# Reshaping a nanobody against a DUF4468 protein

The target is a DUF4468 domain-containing protein from Gammaproteobacteria, possibly just one domain of it. The site is a group of loops, combining a hydrophobic patch with exposed backbone and polar side chains.

Target sequence: MKNIMFSLLLIVSIQGCTSADSVNYPISQSDIQPQTYTFLDLKGDKGELWKKARNHIATVYGDSKEVMRVEDESEGSLIGKGLVQWKMIDSAISPYCYSSYDIRFLAKDGRARLQLELLPGVPAGSECVAWTLPSKYGYDQVLTKFGLMAKKFETSLRGEDSIGSMNDF

Starting nanobody: QVQLAESGGGLVQPGGSLRLSCSASGGTFPFFLTGWYRQAPGKQRELVASIFVGRKITTNYADSVKGRFTISRDNVEKRVYLEMNNLKPEDTAVYYCNAYSPGGQYWGQGTQVTVSS

In silico complex, binder last:
Amino acid sequence: MKNIMFSLLLIVSIQGCTSADSVNYPISQSDIQPQTYTFLDLKGDKGELWKKARNHIATVYGDSKEVMRVEDESEGSLIGKGLVQWKMIDSAISPYCYSSYDIRFLAKDGRARLQLELLPGVPAGSECVAWTLPSKYGYDQVLTKFGLMAKKFETSLRGEDSIGSMNDF
Amino acid sequence: QVQLAESGGGLVQPGGSLRLSCSASGGTFPFFLTGWYRQAPGKQRELVASIFVGRKITTNYADSVKGRFTISRDNVEKRVYLEMNNLKPEDTAVYYCNAYSPGGQYWGQGTQVTVSS
């Protein structure tokens, strides 16, 4: 009987998100959830995985003006900030908007965790000054891009990066 | 409750000019992307022109109207305009004002433009 009551609450919550106009509304602050990606059965200890992650970030995010804020090899942690682009509407005339997000990474022996979290606010490079929070349409694009970023991150953690291939001298 | 209203349509000869105006009822003009679409009988609604107000103003035009039509926005008067010059019979359509706010997309009722001798 308790499980049936819990299931009914979930159904009510889903109904609130299906309005035809809801994709154009900004999300609420409470809609922002950290996206956490855990990678198990990795080869390498904490220090090796940390270096792979730092090098991945430097290679992939080096074209942006993003800055790593914490690089703590002894704790196996990286903390930084990124920018992500999203379209306001599904049209060729759509403005392109940007949002900031936090990057948090922690390595342990044989495993690692990446967390990406959208930040409210309008970065200096964004034309979309009225969107401190993205539309639902925009946030869905952000979440899709976070998933793709995490997959590329995992590939780097499981393989040898370009710098590692130079170590045989 | 925000409603859009078009004006300035009518009958004009080929080569003539019209100026369409779109206004919003209410106390604010909360639109970041506004524009004009048109629909001829039996055809799909198509973009004519758009104007985005961000850190900079950005305009976009359908290829068929570039150089003949100009979109503009007046934030003081809370209006969007479409200046239509050198009109052609193929410009005959119902013209709709369109606007986006964070709350959604809005359409006017439309104004008829007829280009005929």

Nothing here is measured: both structures and outcomes are computer predictions. Numbering is sequential along each chain, with no antibody scheme.

Initially, the binder's CDR1 and framework meet the target's Met88, Ile89, Ile93 and Trp131. CDR2 reaches the loop around target Glu127, and CDR3 lies near target Tyr25. Each trial makes replacements in the binder and is compared with the template, the best design so far.

## Trial 1: L33Y, G54S, S101R, G104Y

Leu33 packs against the target's Ile89, while Gly54, Ser101 and Gly104 only skim the surface. The modelled interaction gets much weaker. No reliable binding arrangement emerges, so there are no contacts to explain why. Every replacement adds bulk, making crowding a possibility.

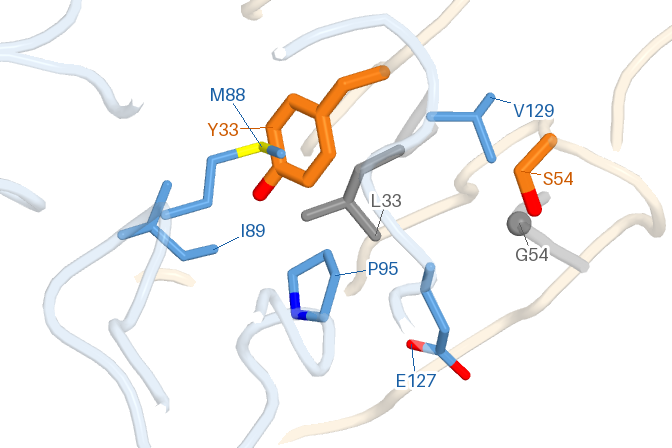
L33Y and G54S near target Ile89, Pro95 and Glu127, with old side chains gray, new ones orange and target residues blue. Here and below, any dashes link polar atoms that lie close in one sampled model; the description keeps to bonds found in a majority of the models.

## Trial 2: L33F, K56T

Leu33 rests on the target's Ile89, and the backbone of Lys56 hydrogen-bonds to target Glu127. This pair greatly strengthens the modelled interaction and gives a new template.

Phe33 reaches the target's Pro95 as well as Ile89, while Thr56 keeps the backbone bond. The binder shifts, bringing its Leu47 against target Ser91 and its Phe52 against Met88, and its Phe32 trades Met88 for Ala130. A broader nonpolar ring plausibly fits the patch better, though either replacement could contribute.

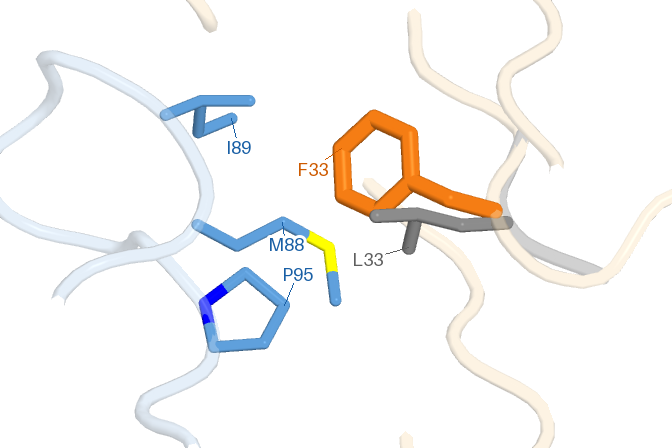
L33F beside target Met88, Ile89 and Pro95, with the old binder superposed on the new pose.

## Trial 3: F32H, Y100F, G103Y, Q105E

Phe32 lies on the target's Ala130 and Trp131. Tyr100 packs against target Asn24, Met88, Ile89 and Trp131 and hydrogen-bonds to the Asn24 backbone. Gly103 and Gln105 make only glancing contact. The modelled interaction gets stronger, and all four replacements enter the template.

His32 and Phe100 preserve the packing, though the hydroxyl's bond is gone, and Tyr103 remains peripheral. Glu105 hydrogen-bonds to the target's Ser22 and Asn24, and through its backbone to Tyr25. This polar attachment is a likely source of the gain, but it is not tested alone.

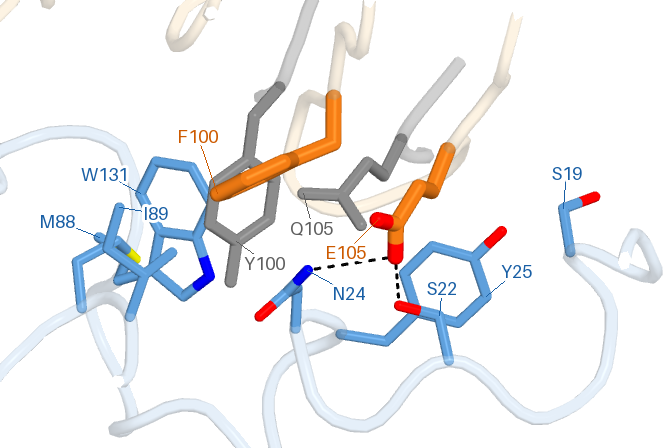
Y100F and Q105E with target Ser22, Asn24, Tyr25, Met88, Ile89 and Trp131.

## Trial 4: F33K, R55E, S101G, E105G

Phe33 covers the target's Ile89 and Pro95. Arg55 hydrogen-bonds to the backbone of target Pro123, Ala124 and Ser126, Glu105 holds the Ser22 loop, and Ser101 hardly touches. The result is a weaker modelled interaction.

The binder docks differently, with Lys33 on target Tyr98 and Glu55 in a salt bridge with target Lys145. Gly101 grazes target Leu83, and Gly105 has no steady partner. Losing several anchors together probably leaves too little to hold the original pose.

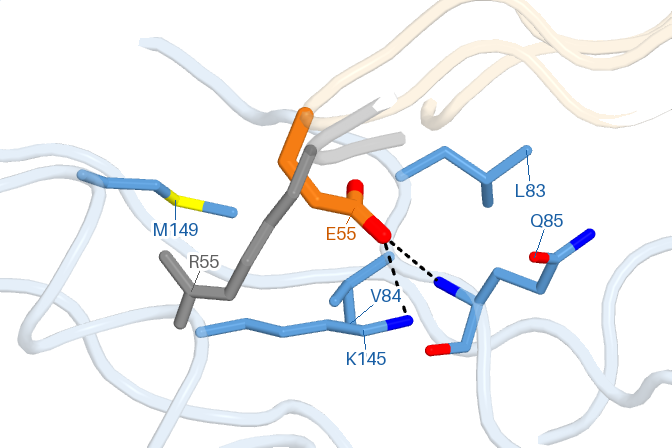
R55E near target Lys145 and Met149, with the old binder superposed on the new pose.

## Trial 5: G54I, F100N, G104W, E105S

Phe100 sits against the target's hydrophobic patch and Glu105 bonds to its Ser22 loop, while both glycines are marginal contacts. Here the modelled interaction weakens sharply, and the binder cannot be placed confidently. Losing the ring and the carboxylate may be responsible, as may bulky residues in place of flexible glycines.

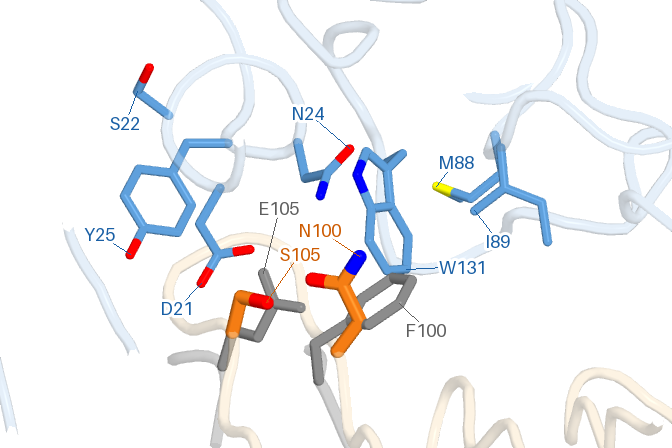
F100N and E105S near target Ser22, Asn24, Met88, Ile89 and Trp131.

## Trial 6: G54E, T56S

Gly54 brushes the target's Glu127 and Val129, and Thr56 hydrogen-bonds to Glu127. With these replacements, the modelled interaction gets weaker.

Glu54 packs along the target loop and bonds to the backbone of Val129 and Ala130. However, Ser56 loses steady contact, the binder's Arg55 releases target Pro123 and Ser126, and its Phe33 leaves Pro95. The new contacts seem to come at the expense of more useful ones.

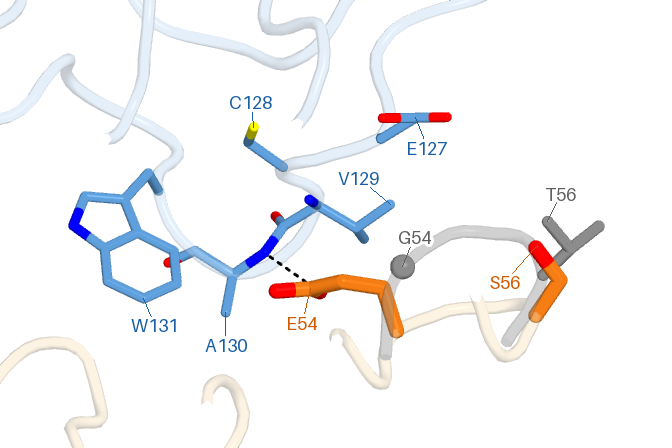
G54E and T56S beside the target stretch from Glu127 to Trp131.

## Trial 7: F52I, R55K

Phe52 touches the target's Met88, Pro95, Glu127, Cys128 and Trp131, while Arg55 grips the backbone of the Pro123 loop. A large drop in modelled interaction strength follows.

Ile52 no longer reaches target Trp131, Lys55 merely grazes Val129, and the binder's Thr56 loses its bonds to Glu127. Lysine retains the positive charge, so the lost grip probably reflects the shape of arginine's guanidinium, which can bond to several carbonyls at once. The smaller residue at 52 may add to the cost.

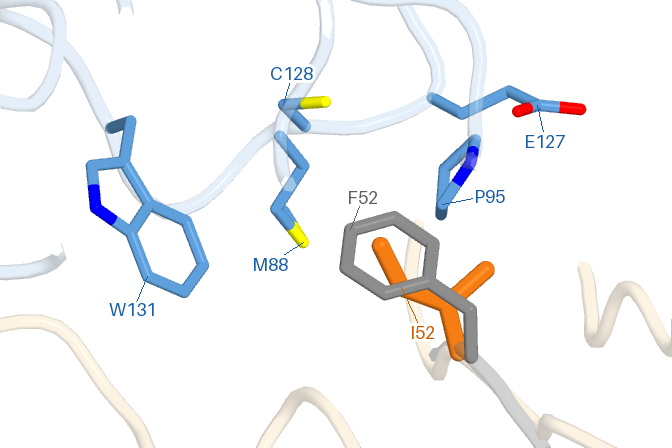
F52I among target Met88, Pro95, Glu127, Cys128 and Trp131.

## Trial 8: F52N, F100L

Both binder phenylalanines pack against the target's Met88 and Trp131, with Phe100 also reaching Ile89. The modelled interaction comes out weaker.

Asn52 gains a bond to the target's Glu127 backbone but packs only on Pro95, and Leu100 loses Ile89. The binder's His32 also leaves target Trp131. One added hydrogen bond apparently cannot repay the lost aromatic packing.

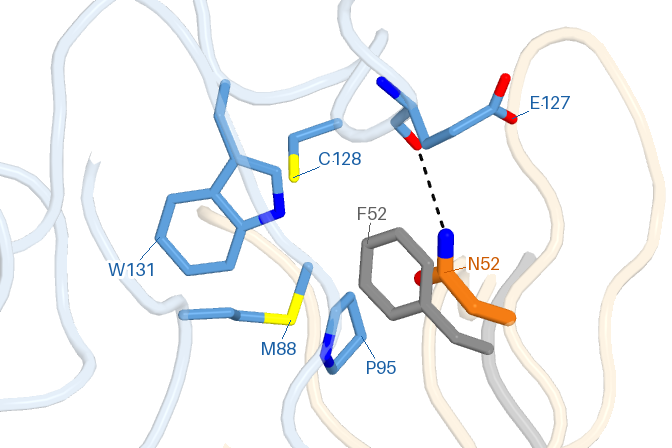
F52N with target Met88, Pro95, Glu127, Cys128 and Trp131.

## Trial 9: H32F, T34Y, T58K, E105P

His32 rests on the target's Ala130 and Trp131, Glu105 bonds to its Ser22 loop, and neither threonine has a steady partner. Together, these replacements weaken the modelled interaction.

Phe32 packs as histidine did, while Tyr34 and Lys58 add almost no contact. Pro105 lies on target Tyr25 but has neither a carboxylate nor a backbone NH. Its lost hydrogen bonds are a plausible cause, despite a new bond from binder Trp107 to target Asp21.

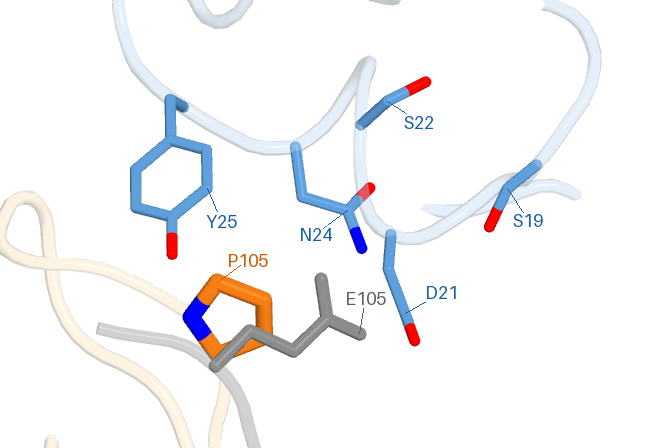
E105P beside target Asp21, Ser22, Asn24 and Tyr25.

## Trial 10: F33D, R55Y, Y103L, G104S

Phe33 packs on the target's Ile89 and Pro95, Arg55 holds its Pro123 loop, and Tyr103 and Gly104 skim its Tyr25. The modelled interaction is far weaker, with no dependable pose. Aspartate is likely a poor partner for the nonpolar patch, and tyrosine cannot reproduce arginine's hydrogen bonding.

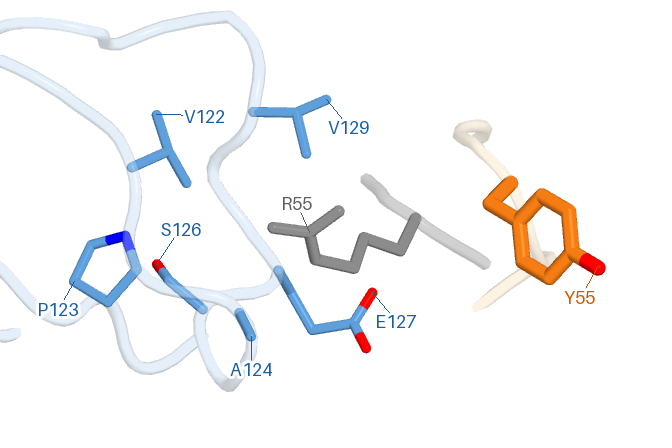
R55Y near target Pro123, Ala124, Ser126 and Glu127, with the variant superposed on the earlier design's pose.

## Trial 11: P30D, F52W, Y103D, G104S

Phe52 lies between the target's hydrophobic patch and its Glu127 loop. Pro30 has no steady contact, and Tyr103 and Gly104 brush target Tyr25. The modelled interaction gets stronger, so this variant becomes the template.

Trp52 keeps phenylalanine's packing partners and adds a bond to the target's Glu127 backbone, presumably through its indole NH. Asp30, Asp103 and Ser104 gain no contacts, making tryptophan the likeliest contributor, though it is not isolated. The gain comes despite binder Phe33 leaving target Pro95, and Arg55 and Thr56 each losing a backbone bond to Glu127.

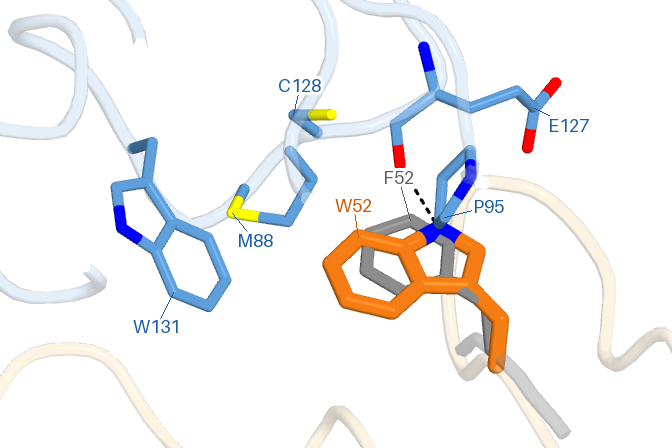
F52W against target Met88, Pro95, Glu127, Cys128 and Trp131.

## Trial 12: S50D, F100G

Ser50 sits just within reach of the target's Ile93, and Phe100 packs on its Asn24, Met88, Ile89 and Trp131. Much of the modelled interaction strength is lost, and no convincing pose remains. Removing the ring probably leaves a gap, while aspartate would bring a charge close to a hydrophobic residue.

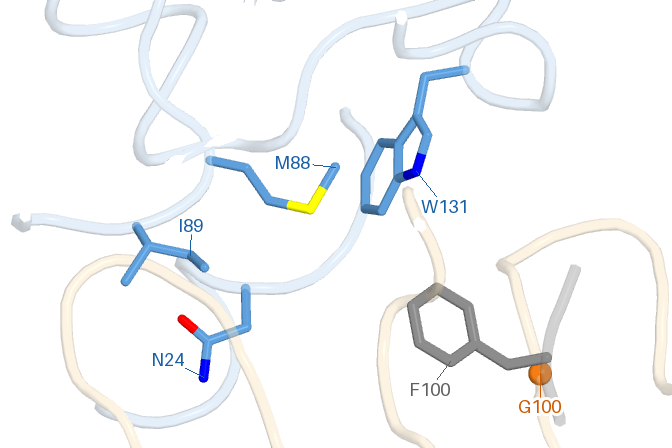
F100G with target Asn24, Met88, Ile89 and Trp131.

## Trial 13: F33M, G54R, F100Y, Y106R

Phe33 and Phe100 both touch the target's Ile89. Gly54 grazes the Glu127 loop, and Tyr106 has no steady partner. This combination makes the modelled interaction much weaker.

Met33 loses steady contact, and Tyr100 bonds to target Asn24 and Trp131 but leaves Met88 and Ile89. Arg106 only skims target Tyr25. Arg54 packs on target Pro95 and Glu127, while the binder's Trp52 loses Cys128, Trp131 and its hydrogen bond. The arginine may be displacing the tryptophan.

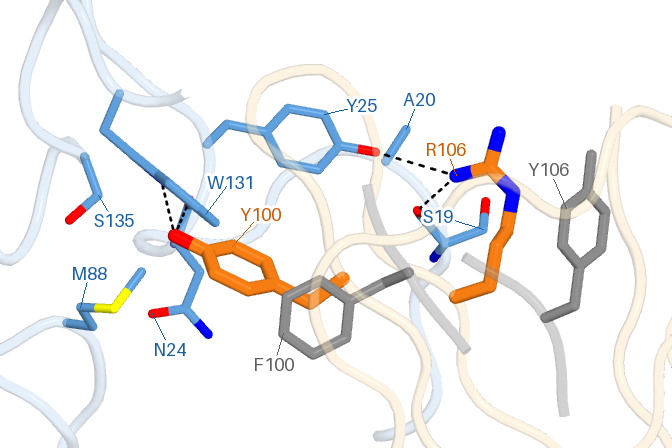
F100Y and Y106R near target Asn24, Tyr25, Met88 and Trp131.

## Trial 14: T56I, S101G, D103R, S104R

Thr56 now only brushes the target's Glu127, and the three CDR3 residues lightly touch its Tyr25. The modelled interaction is essentially unchanged, and the template stays. The new residues are equally peripheral, which probably explains why even a charge reversal is tolerated.

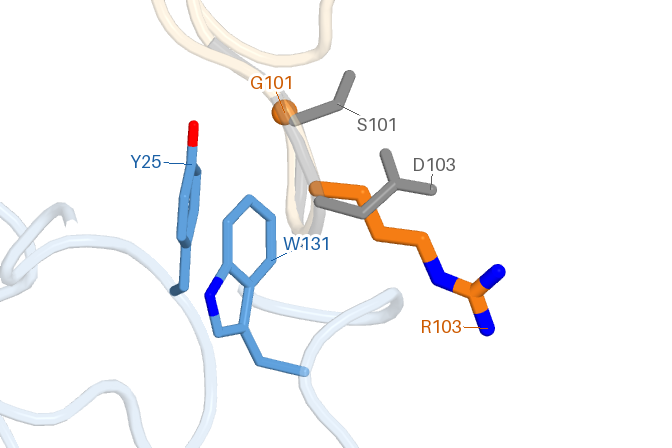
S101G and D103R near target Tyr25 and Trp131.

## Trial 15: W52F, F100Y

Trp52 combines packing with a bond to the target's Glu127 backbone, and Phe100 reaches its Ile89. Restoring the starting residues at both positions weakens the modelled interaction.

Phe52 keeps the packing but loses the bond, and Tyr100 loses target Ile89. This supports the template's pair of rings without separating their contributions.

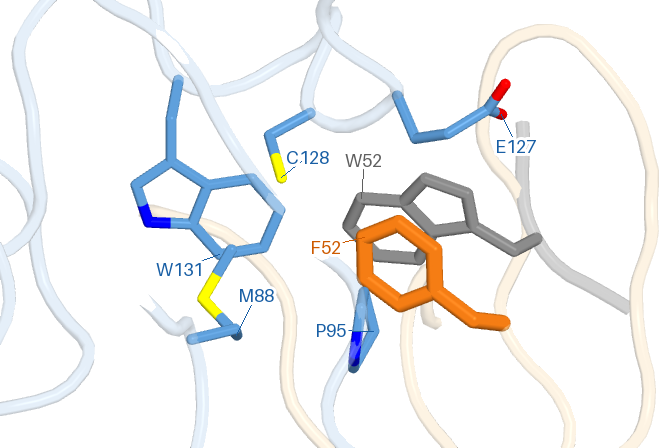
W52F among target Met88, Pro95, Glu127, Cys128 and Trp131.

## Trial 16: W52K, G54D, F100T, P102M

Trp52, Phe100 and Pro102 all pack on the target's Trp131, while Gly54 skims its Glu127 loop. The modelled interaction gets far weaker, leaving no credible pose. Stripping both aromatic rings from the hydrophobic patch is the likely reason, though replacing proline could also loosen CDR3.

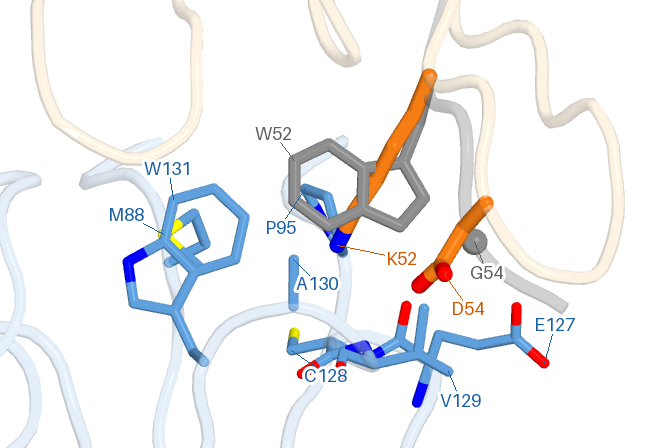
W52K and G54D near target Met88, Pro95, Glu127 and Trp131, with the variant superposed on the earlier design's pose.

## The resulting design

The best design comes from trial 11 and carries P30D, F32H, L33F, F52W, K56T, Y100F, G103D, G104S and Q105E. Its interface is confidently predicted, and its modelled interaction is much stronger than the starting nanobody's.

Final sequence: QVQLAESGGGLVQPGGSLRLSCSASGGTFDFHFTGWYRQAPGKQRELVASIWVGRTITTNYADSVKGRFTISRDNVEKRVYLEMNNLKPEDTAVYYCNAFSPDSEYWGQGTQVTVSS

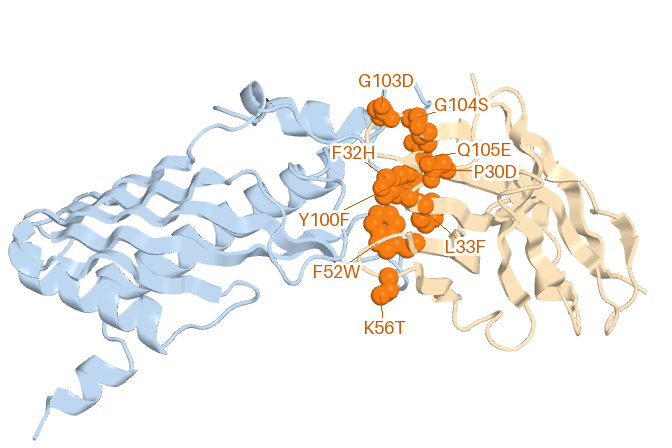
The whole final complex, with the target pale blue, the binder pale orange and side chains that differ from the start as orange spheres.

## What this target wants from a binder

The predictions favor aromatic cover over the target's Met88, Ile89, Pro95 and Trp131, supplied by binder Phe33, Trp52 and Phe100. Tryptophan at 52 also offers a hydrogen bond to the target's backbone. The binder's His32 and Pro102 pack around target Trp131, while framework Leu47 and Asn60 meet Ile93.

On either side, the predictions favor polar anchors: binder Arg55 for the backbone of target Pro123, Ala124 and Ser126, and binder Glu105 for target Ser22 and Asn24. Binder positions 56, 101, 103 and 104 appear more forgiving.

Because replacements always come in groups, the warnings are inferences. The predictions argue against small or charged residues in place of the rings at 33, 52 and 100, and against losing Arg55, even to lysine. They also favor keeping Gly54, since every variant with a side chain there has a weaker modelled interaction.